Interviewer: The target is tetratricopeptide repeat protein 9A: GLRPPAGDGERASRGASPAGAPNPGRLSEEQSKTVEAIEIDCYNSLAACLLQAELVNYERVKEYCLKVLKKEGENFKALYRSGVAFYHLGDYDKALYYLKEARTRQPTDTNVIRYIQLTEMKLSRCSQREKEAM

The starting design is a 67-residue minibinder: MPSPDDDDDAARSSAEAEEEAIEQMEERVESILRALRRGGSEDEIRAAIARARRFFKREEAEFERRQ

Predicted structure:
Amino acid sequence: GLRPPAGDGERASRGASPAGAPNPGRLSEEQSKTVEAIEIDCYNSLAACLLQAELVNYERVKEYCLKVLKKEGENFKALYRSGVAFYHLGDYDKALYYLKEARTRQPTDTNVIRYIQLTEMKLSRCSQREKEAM
Amino acid sequence: MPSPDDDDDAARSSAEAEEEAIEQMEERVESILRALRRGGSEDEIRAAIARARRFFKREEAEFERRQ
């Protein structure tokens, strides 16, 4: 027969949280937040740079913006630029999704409003072509 | 009259230069992030952060100049 240990029931980890160990391969919490902020700035700057090119690689714009959103899901610039990228890639459903998310962050931004209108016009034309094909 | 061959070479060279500049920026970003992730002493991390900030200050100024 087995004798299970009775009844501690505590979550363990009762020892004091060990404080202050150096973390030689790990950043402190404050350093991690600083690195994350720099990472977001890096990817936003790359997306902005790509958008200024004569021939815009919207796939790369999308990828960098989504990297930002993975870390900061409410980042306005990344939401807006994701919407712009999906619009130019022809994925109007996703374009509208990200543009509306951007609008909840800055409801009066005229660029967001304009791209929503452009995207809705594209969606309306797709619907009209389906009706005419029938 | 300018030669069409010069025009084609210049256009191709401009597109290649633009793509190369973007790739260099991507490589610099990855190098900066790798240094920050590697960590090390507090002084080394602070130096890496300062280098990243100077890089973005230059990029911001160049972006505004192109408006």

Where do they meet?

Designer: The binder's two helices cover a mostly helical site, where the target's nonpolar Leu27, Ile38, Cys42, Leu46 and Leu50 lie among polar residues such as Glu39, Asp41 and Arg60. Every structure and binding effect here is a computed prediction, plausible but unmeasured.

Interviewer: We begin with E26D and R53Y. Binder Glu26 packs against target Leu46, forms a salt bridge with Arg60 and hydrogen-bonds to Tyr64. Binder Arg53 grazes target Thr34 and Ile38.

Designer: Computed binding goes down sharply, and no reliable pose emerges. The shorter aspartate may miss glutamate's partners, but the tyrosine could also be responsible.

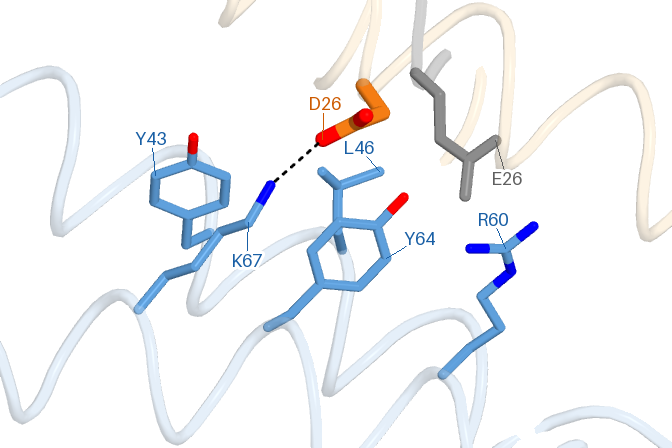
E26D near target Leu46, Arg60 and Tyr64, with the old side chain gray, the new one orange and target residues blue. Each close-up shows one of several predicted models, with close polar atoms joined by dashes; the text counts only contacts that most of the models share.

Interviewer: What about F56I and E64L? Binder Phe56 rests on target Asp41, Cys42 and Ser45, while binder Glu64 has no steady partner.

Designer: Predicted binding is improved, making this the running best. Ile56 keeps target Asp41 and Cys42, Leu64 reaches target Gln52, and binder Phe63 gains target Cys49. The added packing may help, though neither mutation is isolated.

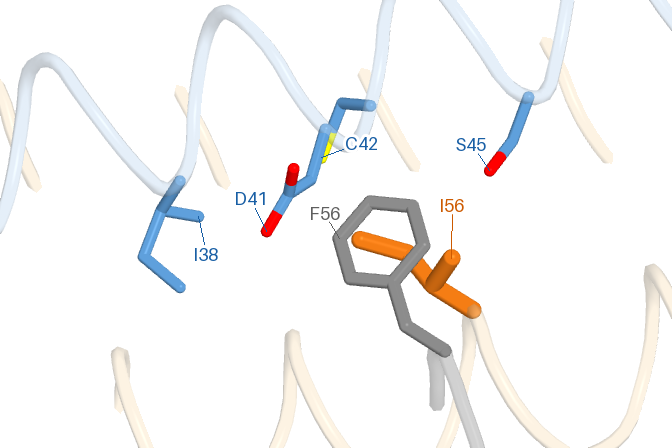
F56I beside target Asp41, Cys42 and Ser45.

Interviewer: Next come E42S and I45V. Binder Glu42 brushes target Gln31, and binder Ile45 contacts target Leu27 and Gln31.

Designer: Predicted binding is essentially unchanged, so neither is kept. Both positions let go of Gln31 while Val45 retains Leu27, suggesting those glutamine contacts contribute little.

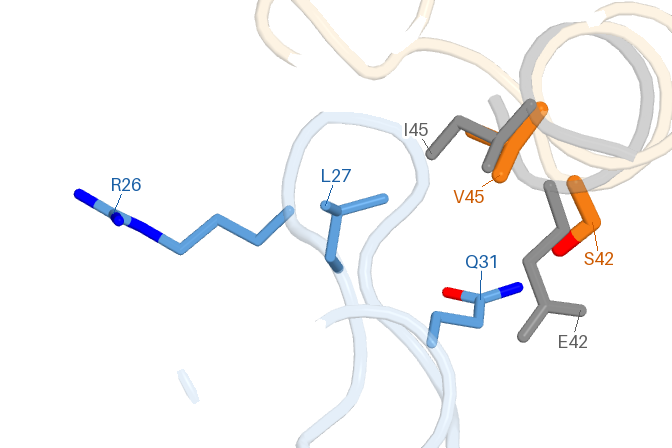
I45V and E42S near target Leu27 and Gln31.

Interviewer: And L33I with L36T? Binder Leu33 lies against target Glu39 and Tyr43, binder Leu36 against target Val35 and Ile38.

Designer: Predicted affinity is lower than for the running best. Ile33 keeps both partners, but Thr36 loses Ile38, and binder Arg37 comes near the like-charged target Lys71. Lost nonpolar packing and repulsion could both matter.

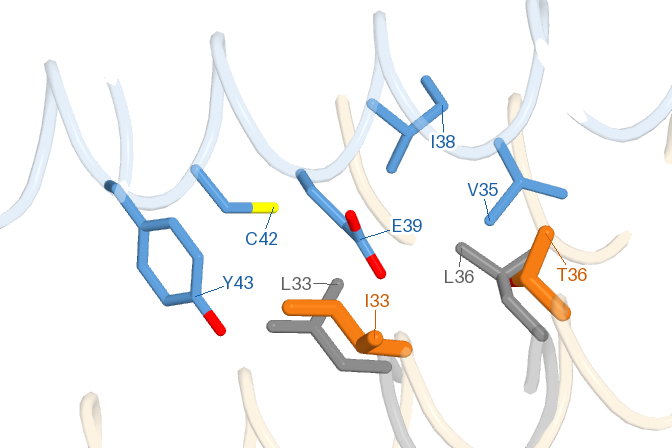
L33I and L36T with target Val35, Ile38, Glu39 and Tyr43.

Interviewer: What does L33R do alone, replacing that leucine on target Glu39 and Tyr43?

Designer: It is predicted to impair binding severely, leaving no trustworthy pose. Despite the nearby glutamate, a long, charged side chain probably fits poorly where leucine packs.

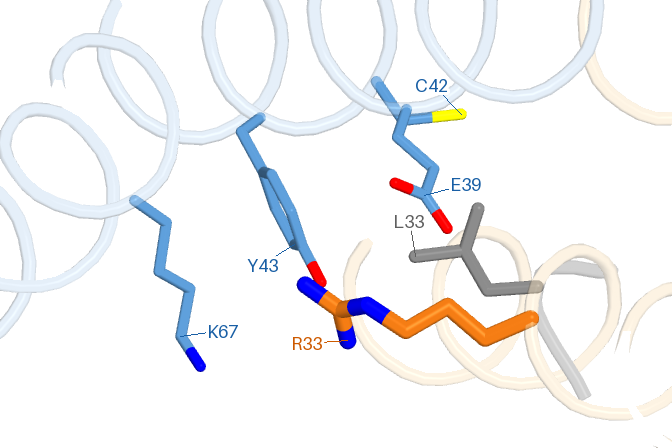
L33R laid onto the earlier design's pose, near target Glu39, Cys42, Tyr43 and Lys67.

Interviewer: The next step pairs G40S with the reversal I56F. Binder Gly40, in the loop, has no stable contact; binder Ile56 touches target Asp41 and Cys42.

Designer: Computed binding stays about level, and the running best stands. Ser40 remains free and Phe56 keeps both partners. Binder Leu33 gains target Cys42 as binder Phe63 loses target Cys49. Either side chain seems acceptable at 56, hinting that E64L mattered in the earlier gain.

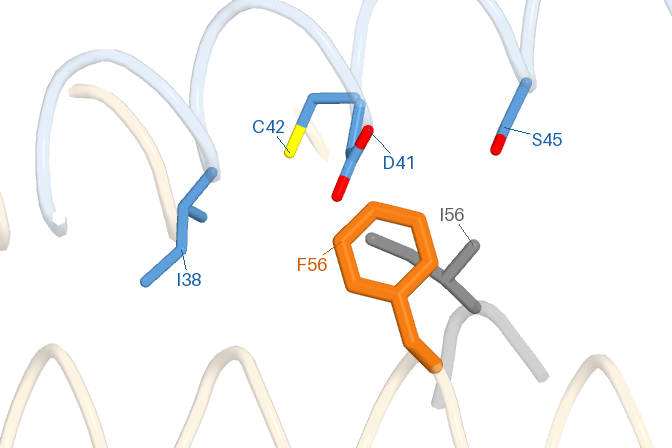
I56F beside target Asp41 and Cys42.

Interviewer: How about L33Q and R53K? Binder Leu33 sits on target Glu39 and Tyr43, and binder Arg53 on target Ile38.

Designer: This variant is predicted to bind more weakly. Gln33 hydrogen-bonds to both of leucine's partners, and Lys53 forms a salt bridge with target Asp41. But the pose shifts, and losses include binder Val29's packing on target Leu46 and binder Arg37's salt bridge to target Glu39. The new polar bonds apparently fail to compensate.

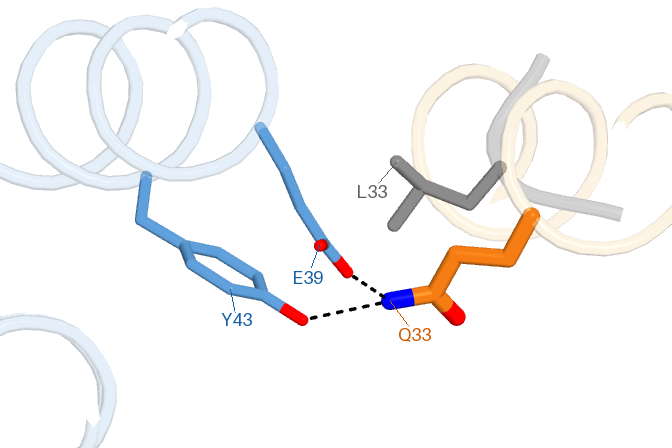
L33Q with target Glu39 and Tyr43, the old binder laid onto the new pose.

Interviewer: Then R38N and A52V? Binder Arg38 only skims target Arg26, as binder Ala52 does target Ile38.

Designer: Predicted affinity is much lower. Asn38 has no steady partner, Val52 grazes target Cys42, and binder Ile45 loses target Leu27. These small changes don't explain so large a drop, though branched valine may suit the helix less well than alanine.

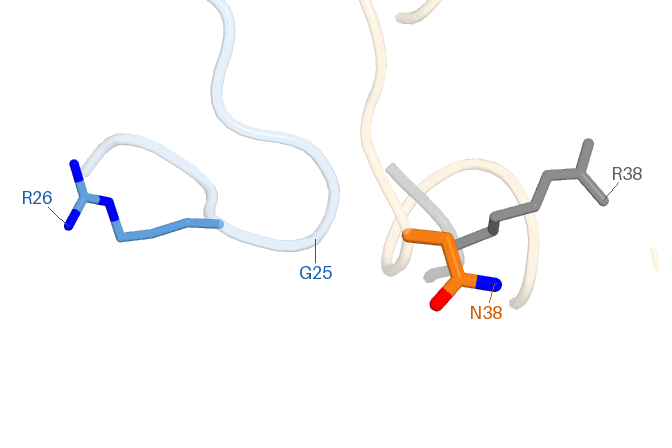
R38N near target Gly25 and Arg26.

Interviewer: What happens with E18P? Binder Glu18 touches target Ala53 and hydrogen-bonds to the backbone of target Glu54, close to its negative charge.

Designer: Computed binding goes down. Pro18 makes no lasting contact, binder Met25 loses target Cys49, and binder Ile45 loses target Leu27. Proline removes the hydrogen bond and probably distorts the first helix.

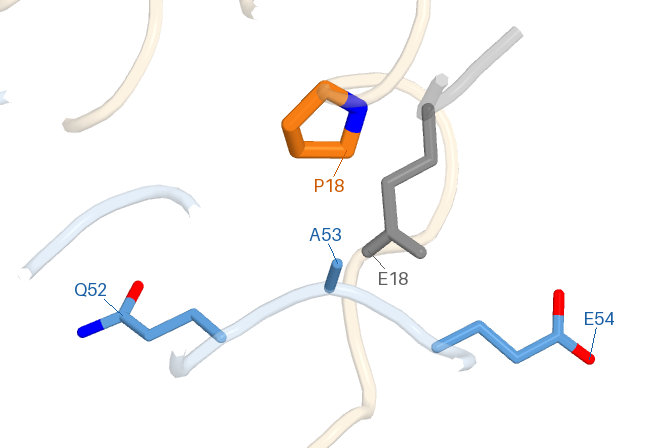
E18P beside target Ala53 and Glu54.

Interviewer: And G39A? Gly39, in the binder's loop, lightly touches target Leu27.

Designer: It is predicted to improve binding and joins the running best. The backbones of binder Ala39 and Leu36 now hydrogen-bond to target Arg26. Binder Phe55 gains target Cys42 and binder Ile56 gains target Ile38, though binder Phe63 leaves target Cys49. Alanine is less flexible than glycine and may steady the loop.

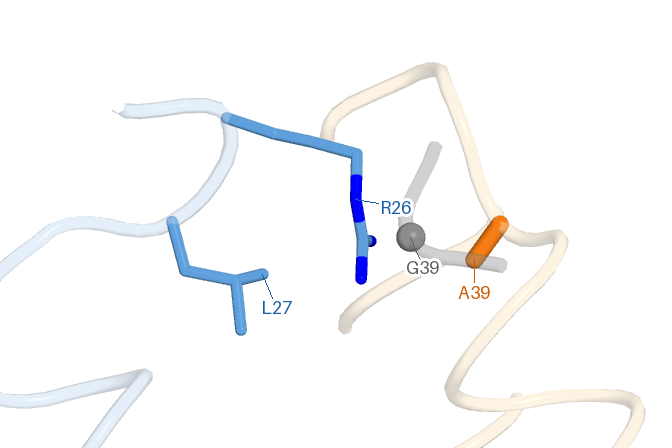
G39A beside target Arg26 and Leu27.

Interviewer: Now L33A and A39S. Binder Leu33 still contacts target Glu39 and Tyr43, and binder Ala39 has its backbone bond to target Arg26.

Designer: Predicted binding is greatly reduced, with no dependable pose. Losing leucine's bulk is a likely cause, given the other variants at 33, but the serine may contribute.

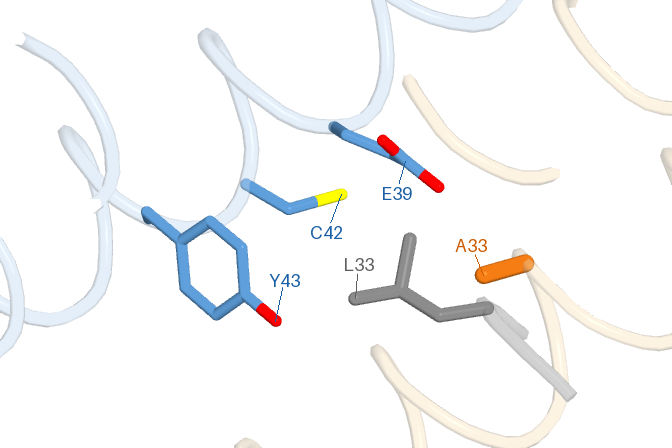
L33A with target Glu39, Cys42 and Tyr43.

Interviewer: What of E42Q and I56T? Binder Glu42 hydrogen-bonds to target Gln31, and binder Ile56 covers target Ile38, Asp41 and Cys42.

Designer: Predicted affinity hardly moves, and neither is carried forward. Gln42 preserves the hydrogen bond, while Thr56 holds only Asp41. Position 56 again looks tolerant.

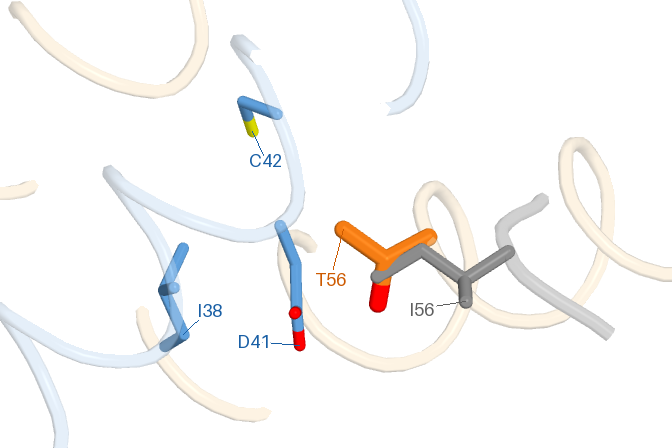
I56T near target Ile38, Asp41 and Cys42.

Interviewer: Next are I45F and I49L. Binder Ile45 touches target Leu27; binder Ile49 touches target Thr34 and Ile38.

Designer: This design is predicted to bind more tightly and becomes the running best. Phe45 spans target Leu27, Gln31, Thr34 and Val35, while Leu49 keeps isoleucine's partners. Both backbone bonds to target Arg26 disappear, as does binder Leu36's contact with Val35. The ring's broader packing plausibly outweighs those losses, although the two mutations share the credit.

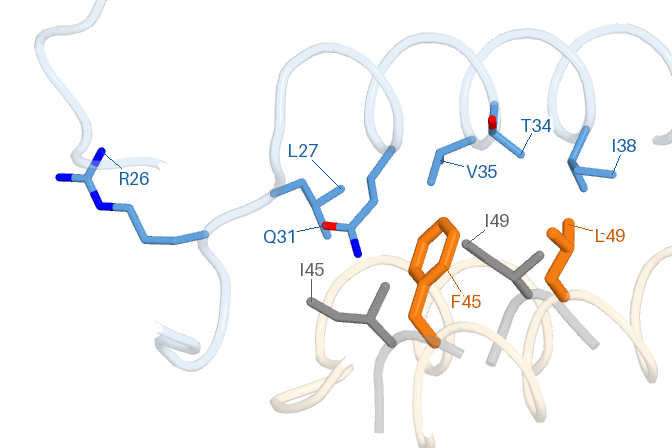
I45F and I49L among target Leu27, Gln31, Thr34, Val35 and Ile38.

Interviewer: How do I22L and E60K fare? Binder Ile22 rests on target Leu50, and binder Glu60 has no regular partner.

Designer: Predicted binding is reduced. Leu22 adds target Cys49, and Lys60 brushes target Ser45. Binder Phe63 trades target Ala48 for Cys49, binder Met25 loses Ser45, and binder Arg66 loses its hydrogen bond to target Gln52. The rearrangement may cost more than it adds.

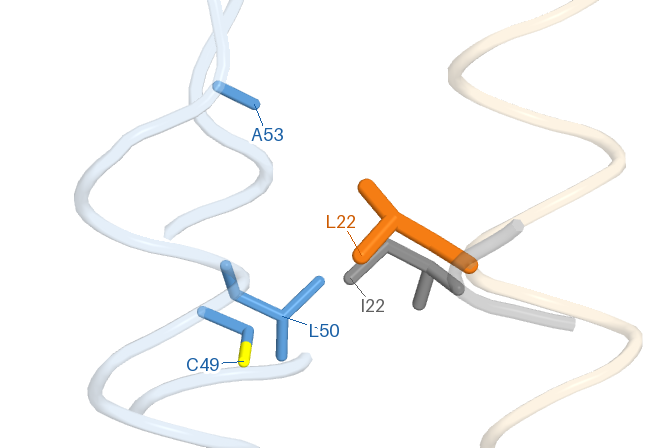
I22L near target Cys49, Leu50 and Ala53.

Interviewer: And A11R with G40R? Binder Ala11 has no steady contact, while binder Gly40 grazes target Pro22 and Asn23.

Designer: Computed binding is about the same, so the running best stays. Neither arginine settles against the target, which probably explains it.

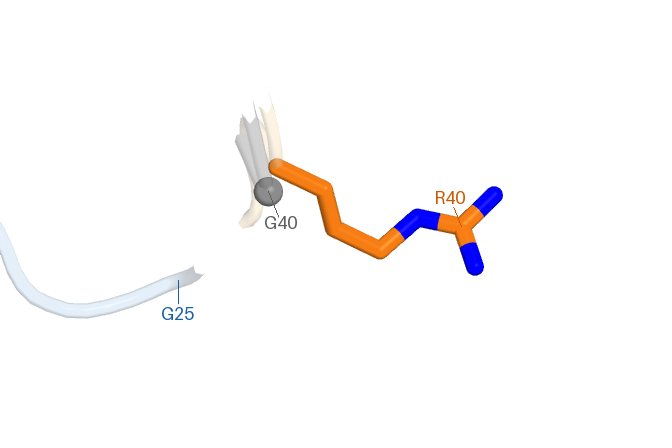
G40R near target Gly25.

Interviewer: What about A15I, with E60K again? Neither binder Ala15 nor Glu60 consistently touches the target.

Designer: Predicted binding is effectively unchanged, and both are set aside. Ile15 just reaches target Glu54, and Lys60 skims target Asp41. This points toward I22L as the earlier liability, without proving it.

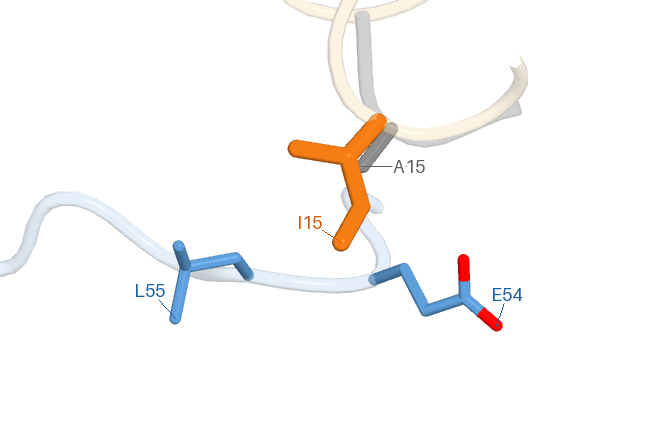
A15I near target Glu54 and Leu55.

Interviewer: Then E26M and E42K? Binder Glu26 has its packing on target Leu46, salt bridge to Arg60 and hydrogen bond to Tyr64. Binder Glu42 hydrogen-bonds to target Gln31.

Designer: Predicted affinity is lower. Met26 packs against all three partners but makes neither polar bond, and Lys42 loses Gln31. Packing alone may not replace glutamate at 26, though the charge reversal at 42 could also hurt.

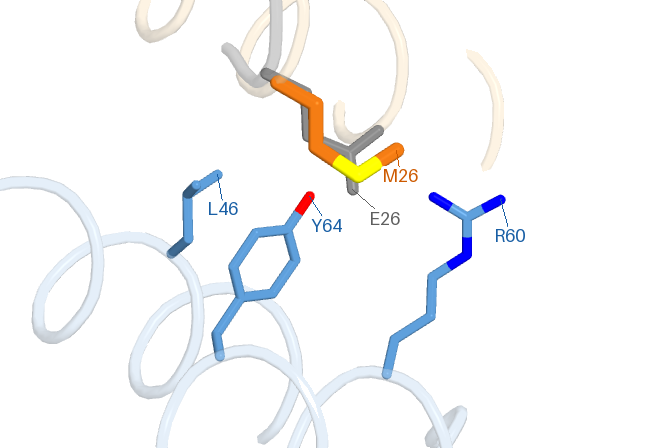
E26M with target Leu46, Arg60 and Tyr64.

Interviewer: Which design comes out best overall?

Designer: The one carrying G39A, I45F, I49L, F56I and E64L. Its interface is confidently modelled, and it is predicted to bind far more tightly than the start: MPSPDDDDDAARSSAEAEEEAIEQMEERVESILRALRRAGSEDEFRAALARARRFIKREEAEFLRRQ

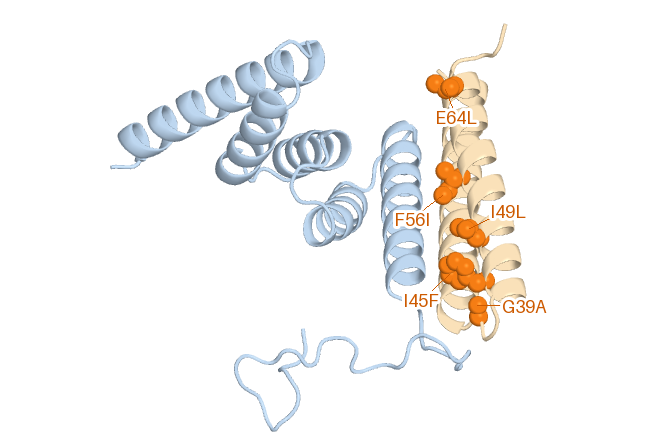
The final complex, with the target pale blue, the binder pale orange and side chains that differ from the start as orange spheres.

Interviewer: So what does this target want from a binder?

Designer: The predictions favor a nonpolar face with polar anchors. On the binder's first helix, Ile22, Met25, Val29, Leu33 and Leu36 cover the target from Ile38 to Leu50. Leucine is preferred at 33, where every replacement comes with weaker predicted binding, although only arginine appears alone. Binder Glu26 suits target Arg60 and Tyr64, and binder Glu18 bonds to the backbone of target Glu54.

They also favor alanine at binder loop position 39, and aromatic Phe45 together with Leu49 over the target patch from Leu27 to Ile38. Binder Phe63 and Arg66 meet target Gln52, while binder position 56 accepts isoleucine, phenylalanine or threonine.

The predictions argue against arginine at binder position 33 and proline at 18. From paired mutations, they also caution against replacing Glu26 or Ile22, making 36 polar, or combining R38N with A52V.